# Nanobody recognition of a RelE/ParE family toxin

The target was a type II toxin-antitoxin system RelE/ParE family toxin: MSQIRYNNTTNWKIIYFSESVQQEILVMPAGFLARYLRYSDRMEVFGPDLGMPHTRAMGEGLFELRLKATEGIARVFYCTVDGKKIVVLHQFIKKTGKTPSREFETARRRMREVKKNANTQRT

The starting nanobody, numbered sequentially along its chain, was: QVQLQESGGGLVQPGGSLRLSCIASGRTSSIDIMGWFRQVPGKERTFVSGILLGSGSKYYVNSVKGRFTISRDRAKNTVYLQMNSLKPEDTAVYYCAAFDDDDDQYYWGQGTQVTVSS

Predicted complex (target, then binder):
């Protein structure tokens, strides 16, 4: 009996809050950028939650991608909207072991804006 | 233990084209990303384009999108950068990079000069 092979090409689409957010990611040190590209590629196939230690669900549809490289530690925040879309909201490079609250606030503010725009298009 | 060798740089007029090649040799089995960075004297290397060797997904910095095309030849362990519609701002040393998933390191070639001048 032959094995059935499944082609699970369900693709999520990664988009950015702004061109500025995308540019900030592409100019990260090479180690962070390489890991971002690897994990974003996986997210397009498997969705936003790749699981610890790579991603963390933060509640209310907000997610954190955790980048650890020889250059240090970086975080990328993103959310989901209807239609299998992942919206990259904010990134920063950690200088300490603790994420400053303003980084979380920036990500949450941008998430609210993204979700407000999605609701406007429905109406 | 990965060696990268770039070729294809040179002098070209604005609007012209060049094709860069990068051959990877040595312990290449765990390389999952290859790409191109460029450096202007006195500045840090900056990302230009990358390709994930498994999925074939391609990435470009906005300033080269639509003008540059990255590609690969798996059989030859070679990555190419087709550079069209070249501008003076593209003048830089271009470095091939490879990221190794096993040792969490990236490797650089020696660089190849691209000069776009009237």
């Amino acid at each position: 009996m032959s094995q059935i092979r499944y082609n699970n090409t369900t693709n999520w689409k990664i988009i950015y809050f702004s061109e500025s957010v995308q540019q900030e990611i592409l100019v990260m040190p090479a180690g962070f950028l390489a890991r971002y590209l690897r994990y974003s590629d996986r997210m397009e196939v498997f969705g936003p939650d790749l699981g610890m230690p790579h991603t963390r669900a933060m509640g209310e549809g907000l997610f954190e991608l955790r980048l650890k490289a020889t250059e240090g530690i970086a975080r990328v925040f993103y959310c989901t909207v209807d239609g299998k879309k992942i919206v990259v909201l904010h990134q920063f490079i950690k200088k300490t072991g603790k994420t400053p609250s303003r980084e979380f606030e920036t990500a949450r503010r941008r998430m609210r804006e993204v979700k407000k725009n999605a609701n406007t298009q429905r109406t | 233990q990965v060696q990268l060798q770039e070729s294809g740089g040179g002098l070209v007029q604005p609007g012209g084209s060049l094709r860069l090649s990068c051959i990877a040799s040595g312990r290449t089995s765990s390389i999952d990303i290859m790409g191109w960075f460029r450096q202007v004297p006195g500045k840090e290397r900056t990302f230009v384009s990358g390709i994930l060797l498994g999925s074939g997904s391609k990435y470009y910095v906005n300033s080269v999108k639509g003008r540059f095309t990255i590609s690969r030849d798996r059989a030859k362990n070679t990555v190419y950068l087709q550079m069209n519609s070249l501008k003076p701002e593209d003048t830089a040393v271009y470095y091939c990079a490879a990221f190794d998933d096993d040792d969490d390191q990236y490797y650089w070639g020696q660089g190849t000069q691209v000069t776009v001048s009237s």

All structures and outcomes here came from prediction and scoring of the modelled interface, and none was confirmed by experiment.

## CDR3 and the neighbouring loops

Round 1 paired D32V in CDR1 with F99Y in CDR3. D32 had formed a salt bridge with the target's R38, and F99 had rested against its A34. Computed binding was essentially unchanged, so the starting design remained the incumbent. V32 found no lasting partner, while Y99 lay against both A34 and R38. The salt bridge may have been dispensable, or its loss offset by other new contacts.

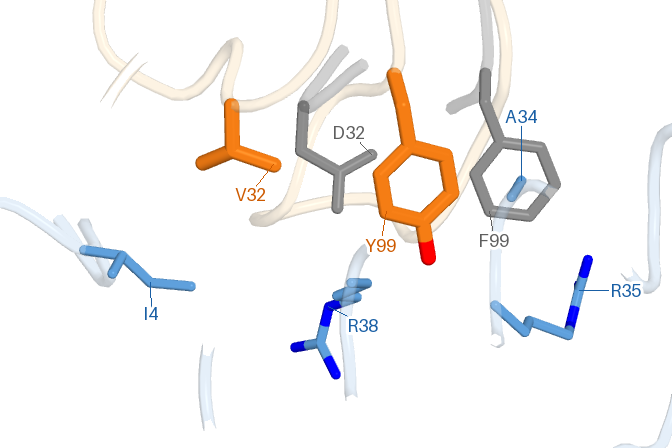
F99Y and D32V near the target's A34, R35 and R38, with old side chains gray, new ones orange and target residues blue. Only one of the repeated predictions is pictured each time, with dashes for its possible hydrogen bonds; the text follows the consensus of the predictions, so the two can differ.

Round 2 combined L52F in CDR2 with Y106K in CDR3. L52 had touched the target's L37 and D41, while Y106 had contacted A30 and hydrogen-bonded to E71. The pair was inferior by the score and was dropped. F52 additionally reached R38, and K106 bonded to the target's T70 and E71, but the binder's S55 lost its hydrogen bond to D41. Neither edit could be blamed individually.

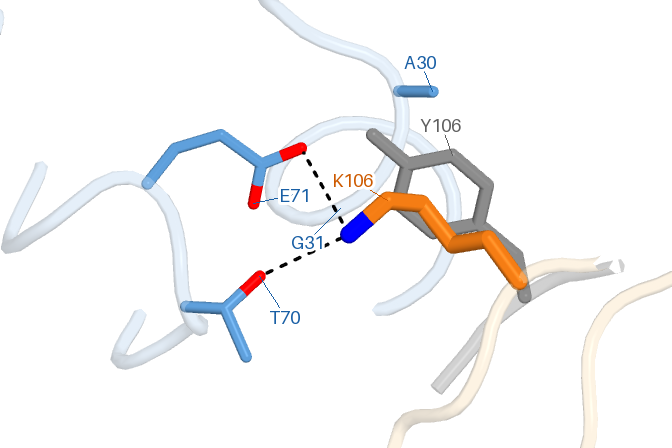
Y106K with the target's A30, G31, T70 and E71.

Round 3 tried D101H, replacing a CDR3 aspartate that had formed a salt bridge with the target's R38. Computed binding held level, and the incumbent stayed. H101 only grazed R38, suggesting that this charge pair contributed little by itself.

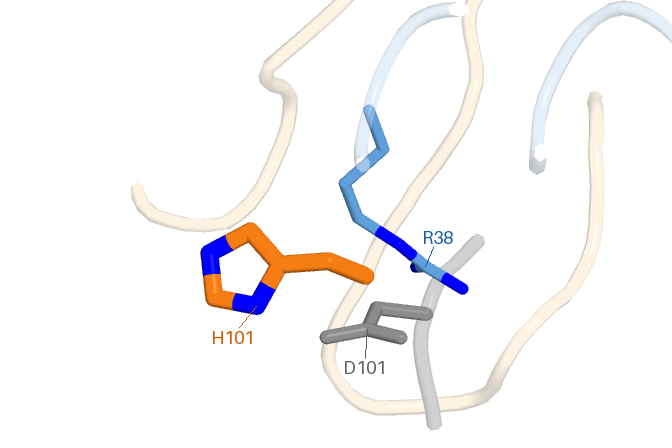
D101H beside the target's R38.

In round 4, F99I exchanged the ring over the target's A34 for a branched aliphatic chain. Computed binding went down, and F99 was retained. I99 still touched A34, though the binder's Y106 traded its hydrogen bond with E71 for one with the A30 backbone. A broad ring probably covered the small alanine better.

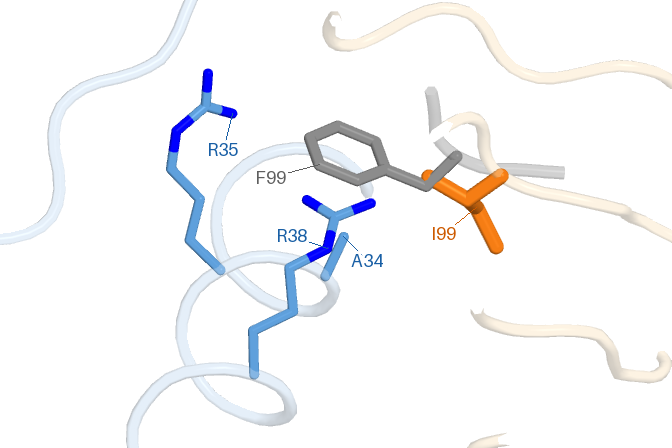
F99I with the target's A34, R35 and R38.

Round 5 brought together D32G and Y106H, at the residues that had engaged the target's R38 and its A30 and E71, respectively. The score was about even, and neither edit was kept. G32 had no steady partner, and H106 merely brushed G31 and E71. The original contacts thus appeared nonessential, although opposing effects could have cancelled.

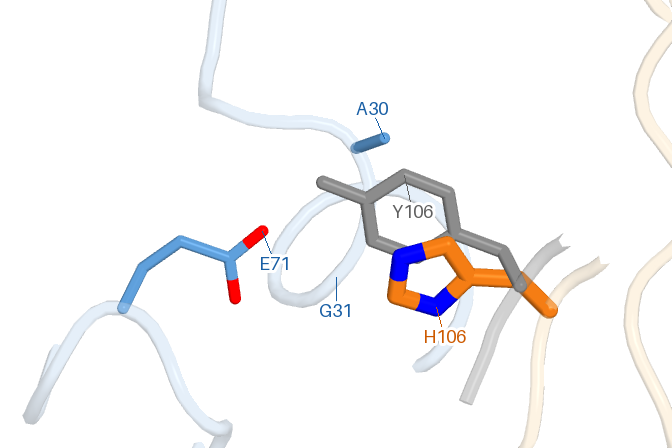
Y106H near the target's A30, G31 and E71.

Round 6 tested F99Q, putting a polar amide where phenylalanine had met the target's A34. It was inferior by the score and was discarded. Q99 made only glancing contact with A30, G31, A34 and R38. Together with the isoleucine result, this suggested that the site preferred an aromatic face.

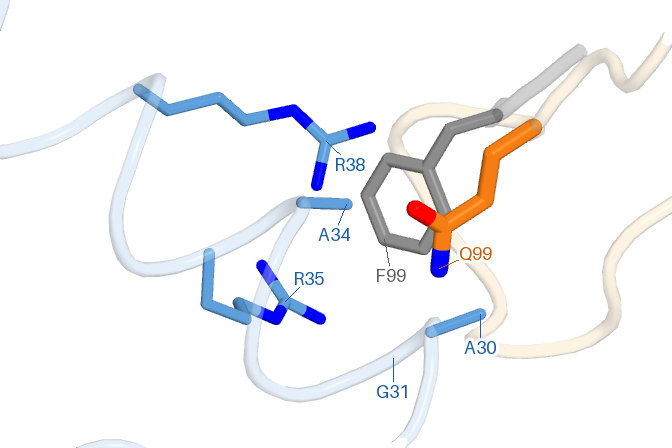
F99Q among the target's A30, G31, A34, R35 and R38.

## Binder residues facing A30 through R38

Round 7 made the single edit D32T, removing an acidic partner of the target's R38. Computed binding went up, and this design became the incumbent. T32 itself held no stable contact. Elsewhere, the binder's I33 met the target's L37, its Y60 backbone bonded to Q23 and its K65 paired with E19, while Y106 let go of E71. The nanobody may have seated better, but the same changes had appeared in round 1 without benefit, so they did not fully explain the gain.

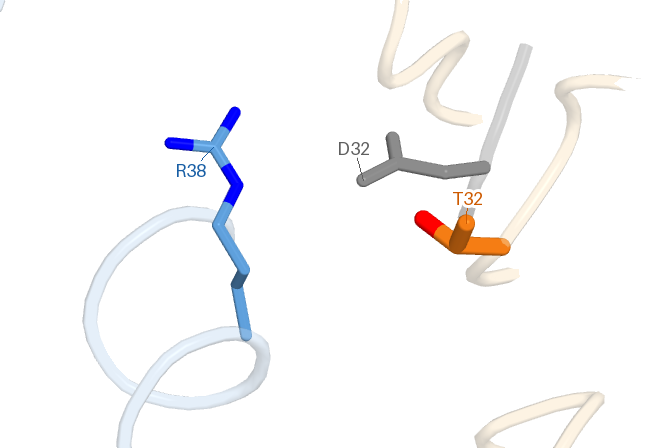
D32T and the target's R38.

Round 8 introduced Y106W. In the incumbent, Y106 lay against the target's A30 and A34 and hydrogen-bonded to the A30 backbone. The variant was superior by the score and was carried forward. W106 preserved those contacts, while the binder's K65 gained a hydrogen bond to Q22 and its D101 lost a salt bridge to R42. The larger indole plausibly buried more of the alanine surface while still offering a hydrogen-bond donor.

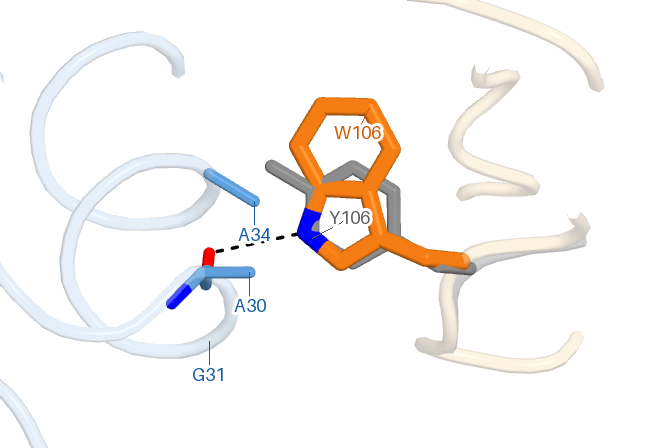
Y106W with the target's A30, G31 and A34.

## CDR2 and the target's charged side chains

In round 9, L52R placed a positive charge where leucine had touched the target's L37 and D41. Computed binding went down, so leucine stayed. R52 formed salt bridges with D41 and E44 and a hydrogen bond with S40, but gave up L37. The binder's S55 also lost D41, and its framework lost contacts with E19 and Q22. Exposed charge pairs apparently did not repay the disrupted packing and hydrogen bonding.

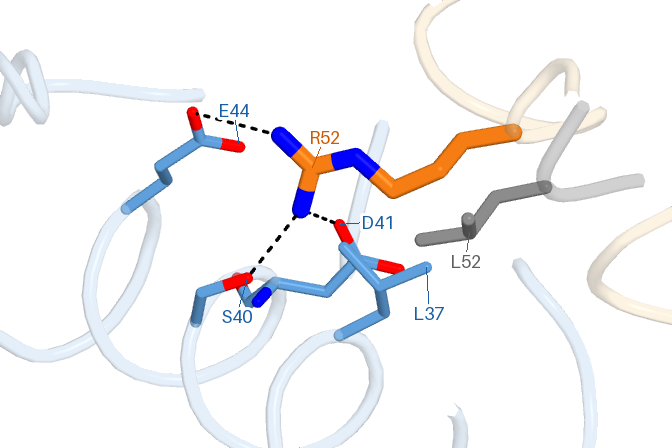
L52R with the target's L37, S40, D41 and E44.

Round 10 tried D104N in CDR3. D104 had formed salt bridges with the target's R35 and R38, plus a backbone hydrogen bond to R35. Computed binding hardly moved, and the edit was set aside. N104 hydrogen-bonded to R38, and the binder's F99 and D101 settled against that arginine, perhaps compensating for the missing charge.

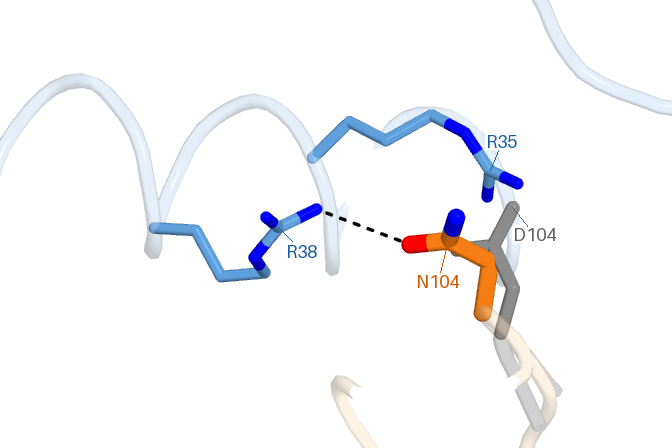
D104N beside the target's R35 and R38.

Round 11 tested G54L, at a CDR2 glycine that had only skimmed the target's Y6. It was comparable by the score, leaving the incumbent in place. The nanobody shifted its pose, with L54 contacting the target's D41 and V45 and making a backbone hydrogen bond to D41. The binder's D101 regained R42, but D104 lost its backbone bond to R35, so gains and losses may have balanced.

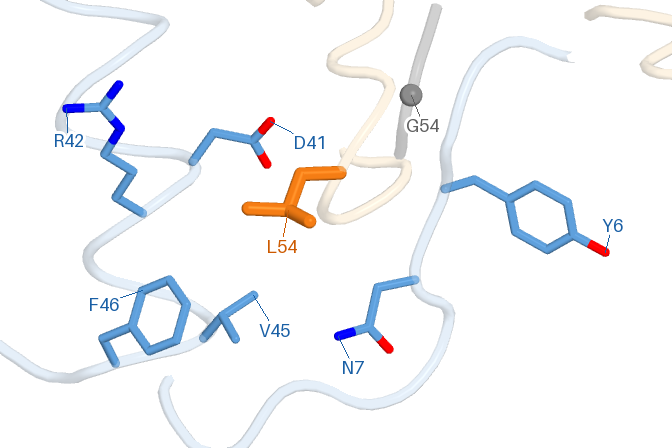
G54L among the target's Y6, N7, D41, R42, V45 and F46.

Round 12 combined L52M and S57N in CDR2. L52 had rested on the target's L37 and D41, whereas S57 was by now in only faint contact with D41 and E44. The pair proved superior by the score and formed the new incumbent. M52 kept leucine's contacts, and N57 hydrogen-bonded to both acids. The longer amide offered a plausible explanation, and flexible methionine may also have fitted better, but neither edit was tested alone.

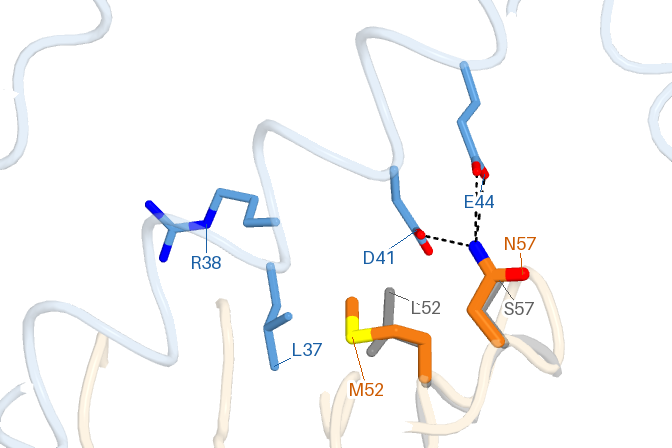
L52M and S57N with the target's L37, R38, D41 and E44.

## The loops along A30 through D41

Round 13 joined D104Y with W106T. D104 had engaged the target's R35 and R38, and W106 had covered A30 and A34 while bonding to the A30 backbone. Computed binding went down sharply, and both edits were rejected. Y104 leaned on R35 without the salt bridges, and T106 scarcely reached A30 and G31. The binder's I33 and Y59 also lost L37 and L26, respectively. Reduced hydrophobic cover was a likely contributor, though the two edits could not be separated.

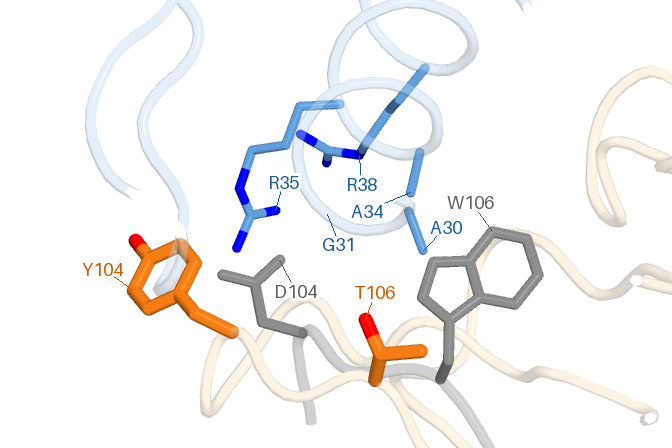
D104Y and W106T with the target's A30, G31, A34, R35 and R38.

Round 14 paired S55P with D101L. S55 had hydrogen-bonded to the target's D41, and D101 had formed a salt bridge with its R38. The result was far inferior by the score, and the incumbent stood. Both new residues touched the old partners without polar bonds, and the binder's N57 lost its bond to D41 too. Proline cannot donate a hydrogen bond and may have distorted CDR2. The earlier tolerance of D101H pointed toward S55P as the cause, but leucine at 101 was never tested alone.

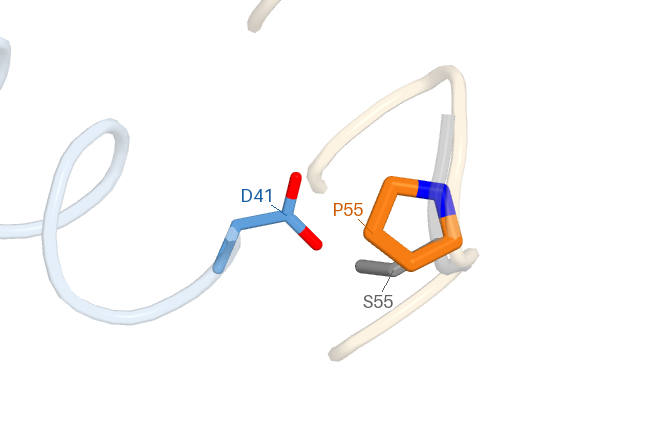
S55P beside the target's D41.

Round 15 tried F99W, enlarging the ring against the target's A34. Computed binding stayed about level, and phenylalanine was kept. W99 extended to R35 and R38, while the binder's D104 lost its salt bridge with R38. The added surface may have just offset that loss, consistent with a site that accepted different aromatic rings.

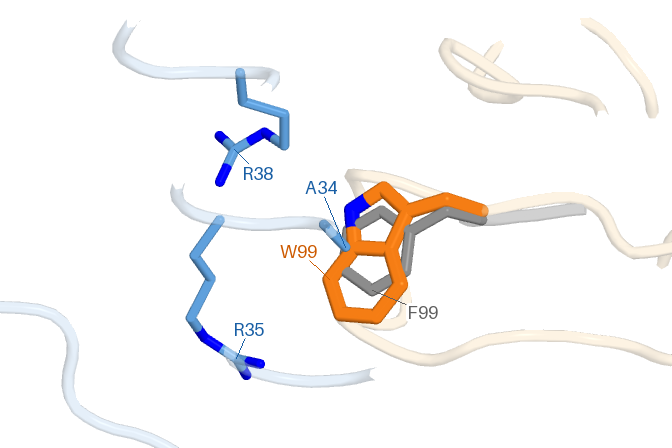
F99W with the target's A34, R35 and R38.

## What the target wants from a binder

The best design came from round 12 and carried D32T, L52M, S57N and Y106W. It was far superior to the start by the score, with a confidently predicted interface.

Its sequence was: QVQLQESGGGLVQPGGSLRLSCIASGRTSSITIMGWFRQVPGKERTFVSGIMLGSGNKYYVNSVKGRFTISRDRAKNTVYLQMNSLKPEDTAVYYCAAFDDDDDQWYWGQGTQVTVSS

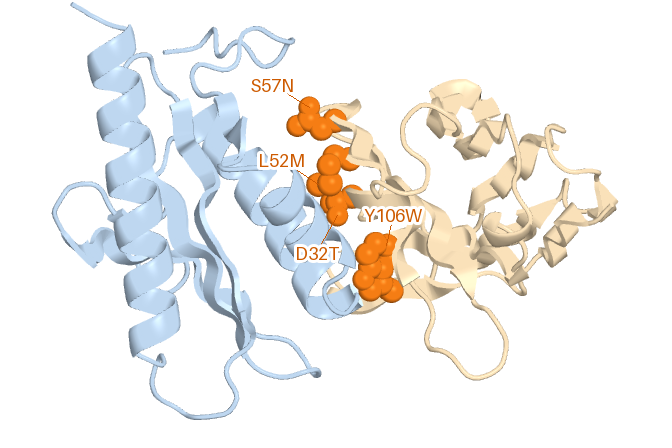
The whole final complex, with the target pale blue, the binder pale orange and the side chains that differ from the start as orange spheres.

The predictions favored broad nonpolar cover of the target's helical L26, A30, L33, A34 and L37. This meant an aromatic residue at binder position 99, tryptophan at 106 and a hydrophobic chain such as methionine at 52. The binder's I33, F37, F47 and Y59 completed that cover, and N62 and K65 reached the target's E19 and Q23, although none of these was varied.

Beside the target's D41 and E44, the predictions favored neutral hydrogen-bond donors, S55 and N57. Acids facing its arginines seemed less important: threonine was preferred to aspartate at 32, and D101H and D104N were each tolerated.

The edits to avoid, by these predictions, were isoleucine or glutamine at 99, arginine at 52, and the pairs L52F with Y106K, D104Y with W106T, and S55P with D101L. New salt bridges did not rescue the designs in which the binder's S55 lost its hold on the target's D41.